We start with a helical minibinder of 68 residues, lying against the beta strands and neighbouring loops of bS6, a protein of the bacterial small ribosomal subunit.

Here is the target: MQRMRFYEVTFIVDDQIGEESIKAEVKKIEDFIGNNGGKVEKTGSLGTRRFAYPIKKREHGYYSFIQFWADPPLLPSLESSLRLDEAILRYLIVAAPKKHSEEQNREESPETSEER

And here is the starting binder: QLSDEEFLKIYIKIFENALKEYREKYGGNKESSKDYLMRVYFDLIASAPEGQMKIVYRAYQEVLEAIQ

Folding the sequences together gives this model.
Amino acid sequence: MQRMRFYEVTFIVDDQIGEESIKAEVKKIEDFIGNNGGKVEKTGSLGTRRFAYPIKKREHGYYSFIQFWADPPLLPSLESSLRLDEAILRYLIVAAPKKHSEEQNREESPETSEER
Amino acid sequence: QLSDEEFLKIYIKIFENALKEYREKYGGNKESSKDYLMRVYFDLIASAPEGQMKIVYRAYQEVLEAIQ
Repeated sequence: MQRMRFYEVTFIVDDQIGEESIKAEVKKIEDFIGNNGGKVEKTGSLGTRRFAYPIKKREHGYYSFIQFWADPPLLPSLESSLRLDEAILRYLIVAAPKKHSEEQNREESPETSEER
Repeated sequence: QLSDEEFLKIYIKIFENALKEYREKYGGNKESSKDYLMRVYFDLIASAPEGQMKIVYRAYQEVLEAIQ
């Protein structure tokens, strides 16, 4: 299989583990992707945010996302890794549109060319 | 028991209402509206049942693509 697909993982880290451990959790996910033949495109965060309802008696957590390229078989192993990580309160892996990663890099939108 | 399509419509309404309230309160532009919608998306992922998280994503993408 020579084609990688574009994905996004959204996840919430238990912020009670502290800032250094939070950074380590994000890096762990990035390294997992890179060490298993994927390629991280972008990592971002919304920082610590308050939940509308408690999760595992937490009132807030650290929100982050990673956009990456991977062969589809990487996903079950990534999901297993996230499921077993007690510091990860929630996660979601989705196939993402490539245009999501393009907004900062290129502005060749058809709508711009249709301006009247 | 609601179907997936019925939940999708509910989540779309939630995103649309959140965006409307944001714009009424802060006047936001296209870029700030997209940033706010992403924050709402993360909050819903935190609170939604696990079986509904992909429906939340679908709703988010539909409303995101519609932002003017």

Every structure and every effect on binding here is computed, so take them as a model's presumably sensible guesses, with no measurement behind them.

On the binder's second helix, Phe42 rests among the target's Thr10, Leu46, Tyr63, Ser64 and Phe65. Binder Met38 and Arg39 lean on target Leu46, Asp43 forms a salt bridge with target Arg49, and Ala46 meets target Phe51. The binder's backbone at Ile45, Ala46 and Ala48 hydrogen-bonds to target Arg90. From the third helix, Met53 and Lys54 cover target Leu92, and Tyr57 lies on target Val94. Each round changes the best binder so far, which I'll call the incumbent.

In the first round, predicted affinity after changing leucine 64 to arginine turns out about the same. This third-helix leucine has no lasting contact with the target, and the arginine only grazes target His100. There seems to be little at stake here, and we keep the starting design.

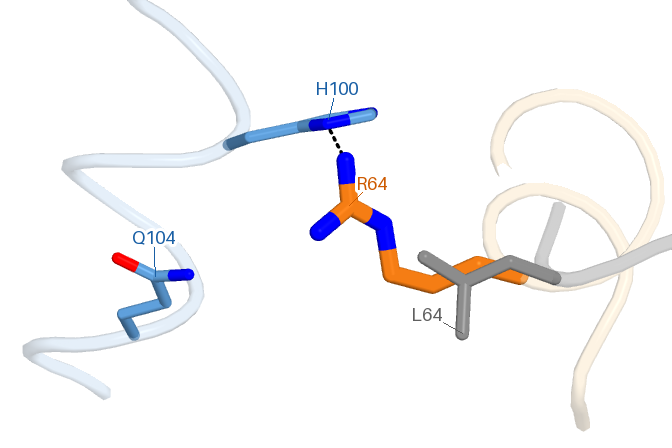
Leucine 64 to arginine, with the old side chain in gray, the new one in orange, and target His100 and Gln104 in blue. These views use one predicted model apiece and draw its polar contacts as dashes; only those that persist from model to model count as bonds in the text.

Next is tyrosine 22 to phenylalanine, and modelled binding resembles the incumbent's. Neither ring engages the target from this spot on the first helix. Elsewhere, binder Gln61 picks up target Pro97 while binder Arg39 lets go of target Leu46, with no clear net effect. The tyrosine stays.

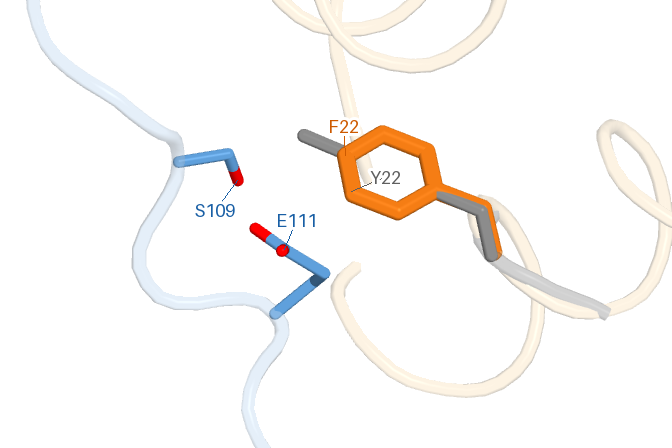
Tyrosine 22 to phenylalanine, the old binder laid onto the new pose, with target Ser109 and Glu111.

Now take arginine 39 to tyrosine together with methionine 53 to tyrosine; binding drops sharply, according to the model. The arginine lay against target Leu46 and the like-charged Arg49, and the methionine against target Arg90 and Leu92. Removing a repulsion sounds helpful, yet the variant cannot be placed reliably. Rigid rings may fit poorly where flexible chains did, though we can't tell which change is responsible.

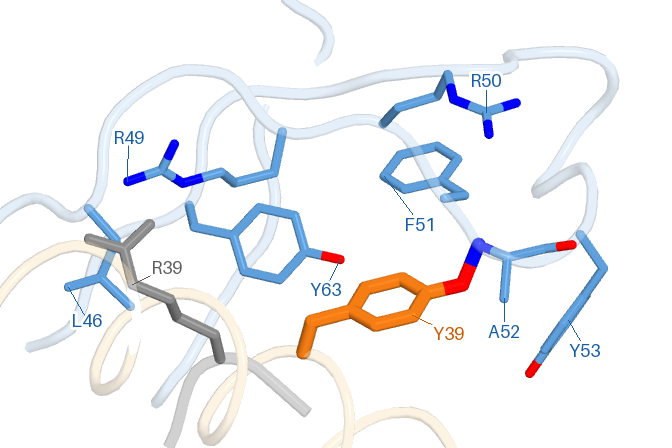
Arginine 39 to tyrosine, with target residues including Leu46, Arg49 and Tyr63.

With aspartate 43 to asparagine in place, the binder is predicted to hold the target less well. Asparagine has nearly the same shape but no charge, so it cannot make the salt bridge to target Arg49, and the pose becomes uncertain. That suggests the negative charge itself matters on this part of the second helix.

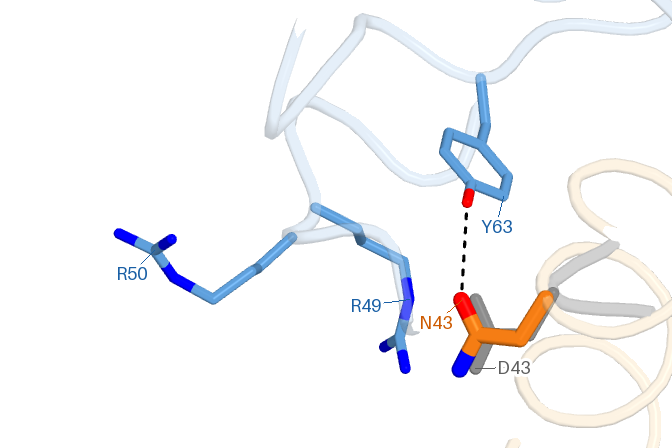
Aspartate 43 to asparagine, with target Arg49, Arg50 and Tyr63.

The binder bearing phenylalanine 42 to tyrosine and tyrosine 57 to glutamine sticks far worse than the incumbent in the prediction. One change brings a hydroxyl to the greasy patch around target Leu46 and Phe65, and the other takes a ring off target Val94. No dependable pose emerges, and either change could account for that.

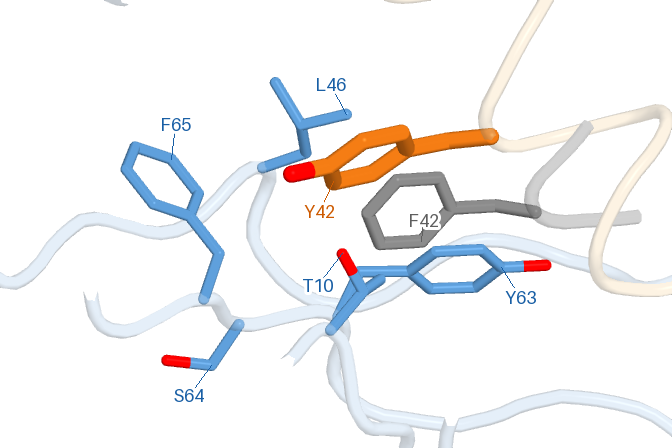
Phenylalanine 42 to tyrosine, with target Thr10, Leu46, Tyr63, Ser64 and Phe65.

Once we change isoleucine 45 to glutamate, binding is expected to fall far below the incumbent's. The isoleucine bonds to target Arg90 through its backbone, which glutamate could also do, so that contact doesn't explain why the model loses its confidence in the pose. Perhaps it is costly to bury a charge near target Leu92.

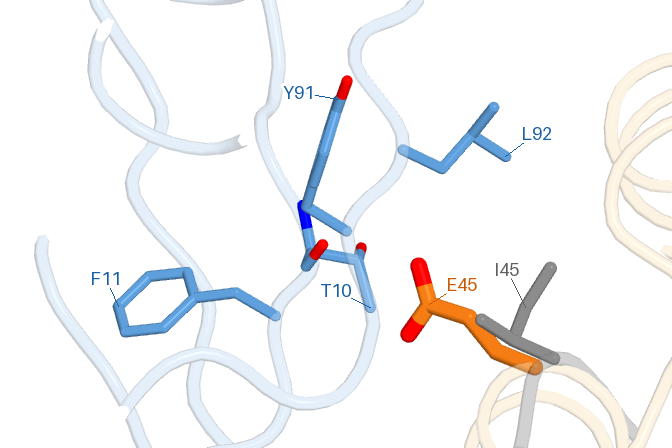
Isoleucine 45 to glutamate, the variant laid onto the earlier pose, with target Thr10, Phe11, Tyr91 and Leu92.

Computed affinity following alanine 46 to asparagine and alanine 48 to glycine comes out much lower. Both alanines offer their backbone to target Arg90, and Ala46 also touches target Phe51. The variant finds no convincing position. Asparagine may crowd the end of the helix, or glycine may loosen the loop after it.

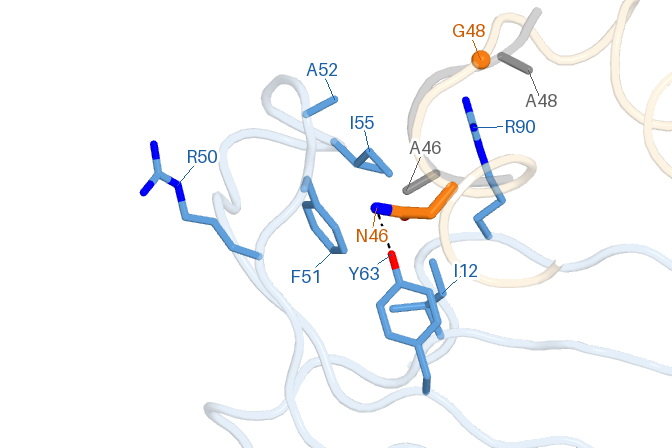
Alanine 46 to asparagine and alanine 48 to glycine, with target residues including Phe51, Tyr63 and Arg90.

Predicted binding by the tyrosine 57 to arginine variant trails the incumbent's by a wide margin. The tyrosine lays its ring on target Val94, whereas with arginine the binder's placement is unresolved. Since this change comes alone, we can infer that this nonpolar spot prefers the ring to a charged chain.

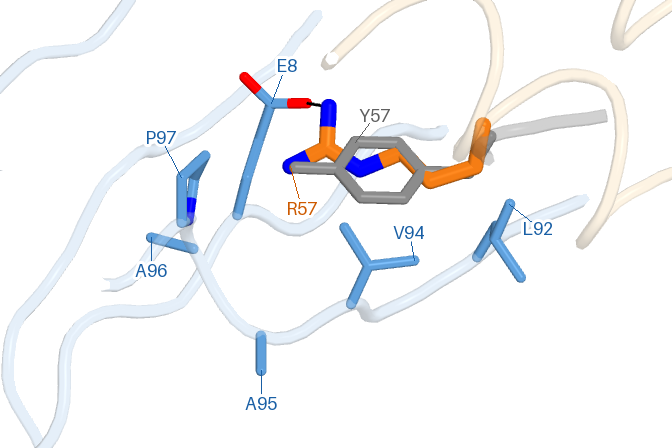
Tyrosine 57 to arginine, with target residues including Glu8, Val94 and Pro97.

Try alanine 48 to tyrosine, and modelled binding drops steeply. The alanine sits in the loop between the second and third helices, its backbone bonded to target Arg90. With tyrosine there is no trustworthy pose, possibly because a large ring disturbs the turn that presents that backbone.

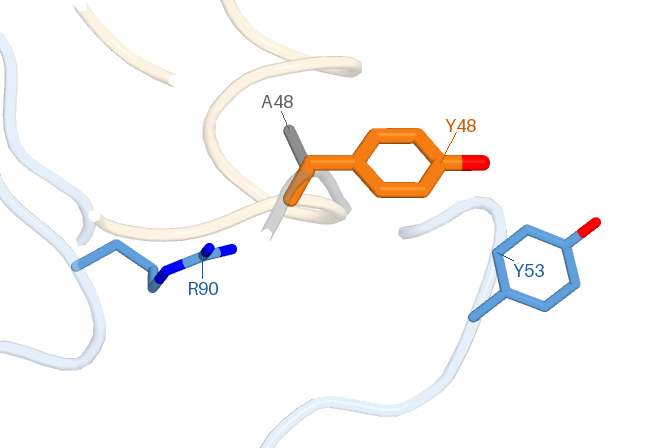
Alanine 48 to tyrosine, the variant laid onto the earlier pose, with target Tyr53 and Arg90.

With phenylalanine 42 to glutamine, the prediction is a far weaker binder. The ring's packing against target Leu46, Tyr63, Phe65 and their neighbours gives way to an ill-defined arrangement. A polar amide is probably a poor partner for this largely hydrophobic surface. Our incumbent is still the starting design.

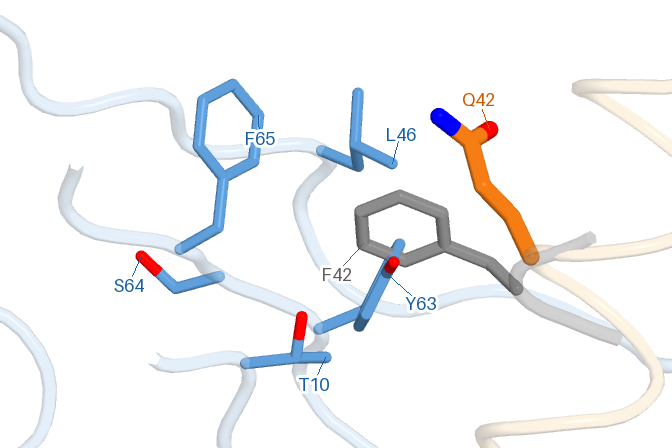
Phenylalanine 42 to glutamine, with target Thr10, Leu46, Tyr63, Ser64 and Phe65.

The binder carrying methionine 38 to arginine is predicted to stick better than the incumbent. Where methionine leaned on target Leu46, arginine forms a salt bridge with target Glu8 and lies against target Phe65. Its hydrocarbon stem and charged tip seem to suit a place where a nonpolar patch borders an acid. Binder Tyr41 also gains contact with target Thr10, and binder Gln61 with target Pro97. This becomes the incumbent.

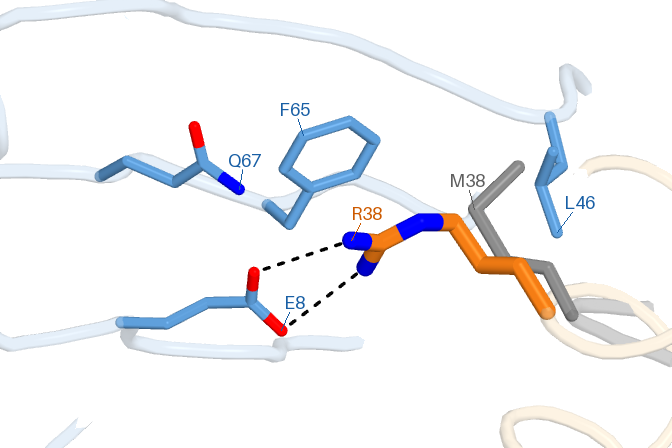
Methionine 38 to arginine, with target Glu8, Leu46, Phe65 and Gln67.

When we add isoleucine 45 to threonine and alanine 46 to phenylalanine, binding is expected to decrease greatly. The original residues hold target Arg90 through their backbone, with the alanine against target Phe51, but the new pair leaves the model unsure where the binder goes. Lost hydrophobic surface at 45 or added bulk at 46 could each be the cause.

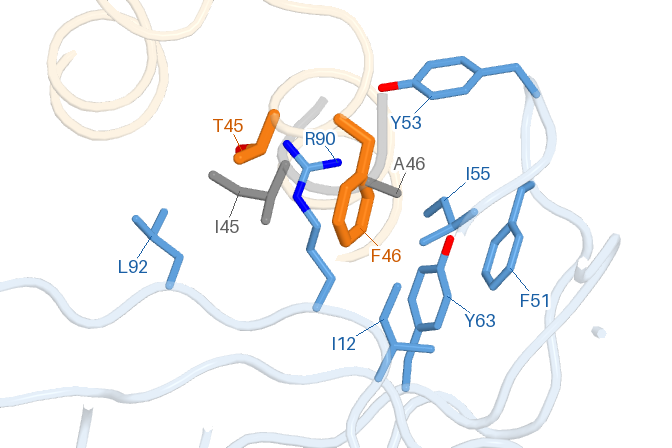
Isoleucine 45 to threonine and alanine 46 to phenylalanine, with target residues including Ile12, Phe51 and Arg90.

Predicted affinity after isoleucine 45 to methionine turns out lower. Methionine keeps the backbone bond to target Arg90 and even adds packing against target Thr10 and Ile12, so the contacts don't explain the loss. Notice that touching more of the target need not improve a design. We keep the isoleucine.

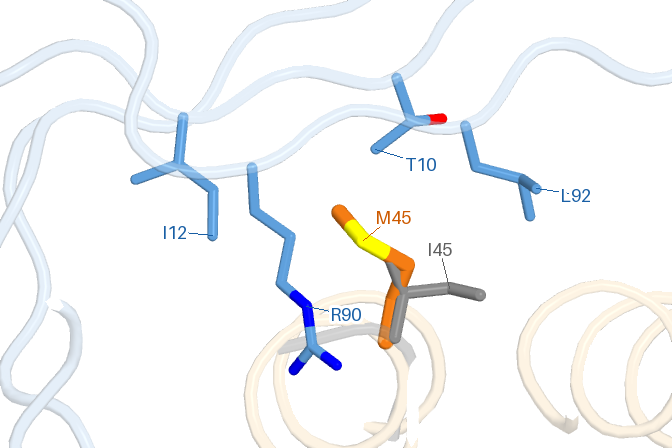
Isoleucine 45 to methionine, with target Thr10, Ile12, Arg90 and Leu92.

This round pairs phenylalanine 42 to methionine with serine 47 to alanine, and computed binding surpasses the incumbent's. Methionine covers the same target patch as the ring did. At the end of the second helix, serine only brushed target Tyr53 and Arg90, while alanine settles against that tyrosine. Binder Tyr41, meanwhile, loses target Thr10. The gain may come from methionine's flexibility, alanine's packing and liking for helices, or both. We carry the two forward together.

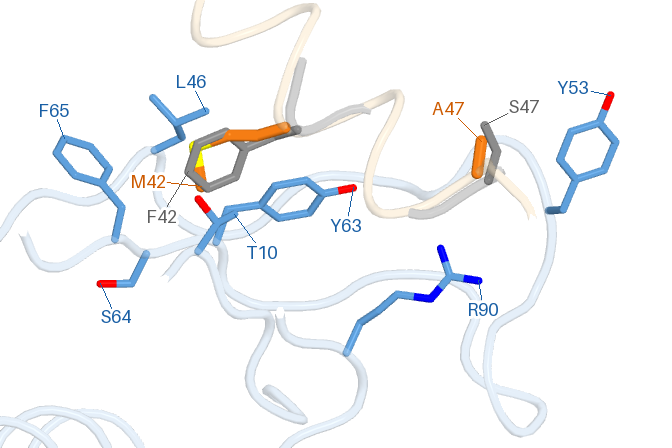
Phenylalanine 42 to methionine and serine 47 to alanine, with target residues including Leu46, Tyr53, Phe65 and Arg90.

Then comes tyrosine 60 to tryptophan; binding rises, according to the model. The tyrosine, on the third helix, makes no consistent contact, and the larger tryptophan only just reaches target Glu8. So faint a contact hardly explains the improvement, but the tryptophan joins the incumbent.

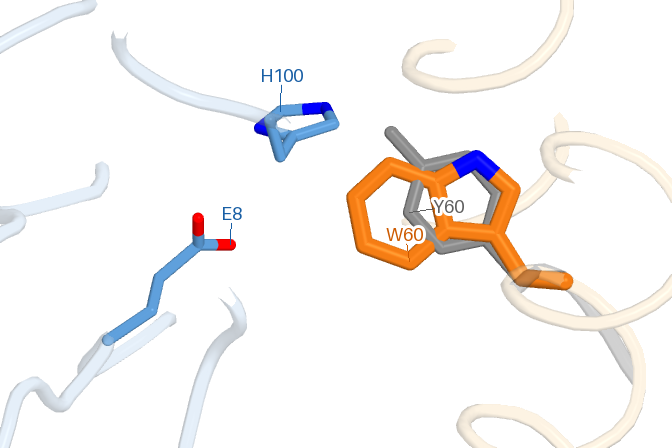
Tyrosine 60 to tryptophan, with target Glu8 and His100.

With arginine 39 to lysine in place, the binder is predicted to bind about equally well. Both side chains rest on target Leu46, and both are long, flexible and positive, so they plausibly do the same job. The arginine stays.

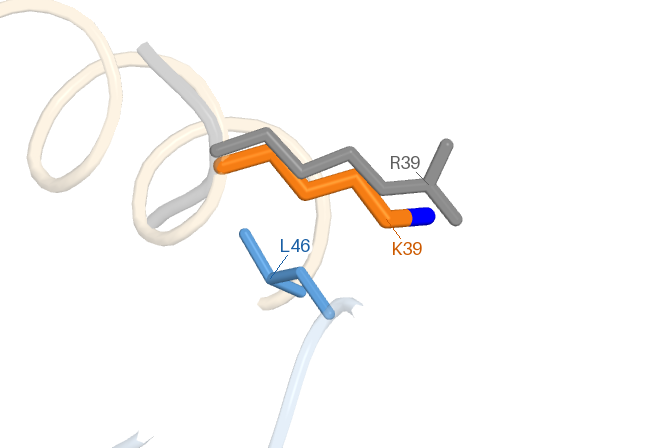
Arginine 39 to lysine, with target Leu46.

The binder bearing alanine 46 to tyrosine is modelled as sticking far worse than the incumbent. Alanine tucks against target Phe51 and Tyr63 while its backbone bonds to target Arg90, and with tyrosine no reliable complex appears. A tight space is the likely reason, which also fits the paired changes that put asparagine or phenylalanine here.

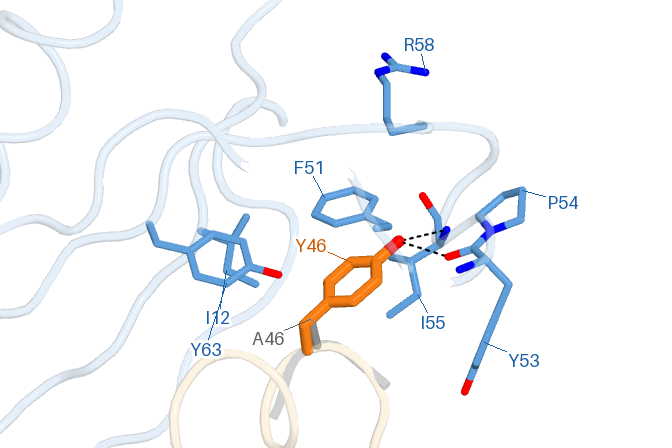
Alanine 46 to tyrosine, with target residues including Phe51, Tyr53, Ile55 and Tyr63.

The best design, then, combines methionine 38 to arginine, phenylalanine 42 to methionine, serine 47 to alanine and tyrosine 60 to tryptophan. It is predicted to bind far better than the start. In its confidently modelled interface, binder Tyr41 again touches target Thr10, and binder Tyr57 hydrogen-bonds to the backbone of target Ala95.

Here is its sequence: QLSDEEFLKIYIKIFENALKEYREKYGGNKESSKDYLRRVYMDLIAAAPEGQMKIVYRAWQEVLEAIQ

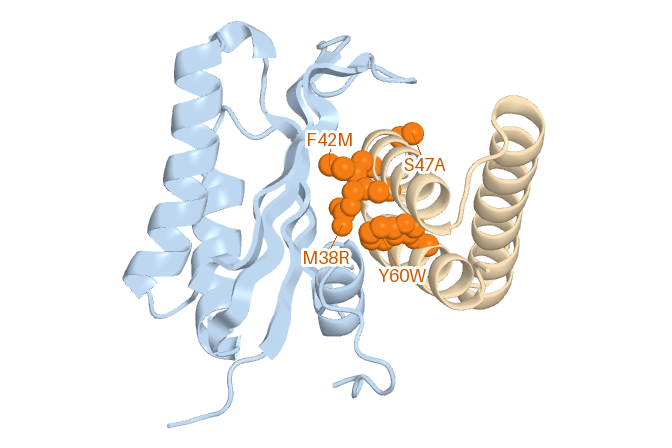
The whole final complex, with the target in pale blue, the binder in pale orange, and side chains that differ from the start as orange spheres.

So what does this target want? The predictions favor a hydrophobic side chain at binder position 42, methionine or phenylalanine, on the patch around target Leu46, Tyr63 and Phe65. They favor complementary charges beside it, with arginine at 38 for target Glu8 and aspartate at 43 for target Arg49, while 39 takes arginine or lysine. Where the binder's backbone meets target Arg90, they favor isoleucine at 45 and small alanines at 46 and 48. Alanine at 47 is supported only in company with methionine at 42.

On the third helix, the favored design keeps Met53 and Lys54 over target Leu92, Tyr57 on target Val94 and Gln61 against target Pro97, with tryptophan at 60 for reasons that remain unclear. What the predictions advise against is bulk at 46 or 48, a polar amide at 42, glutamate or methionine at 45, removing the charge at 43, and trading the ring at 57 for a charged chain.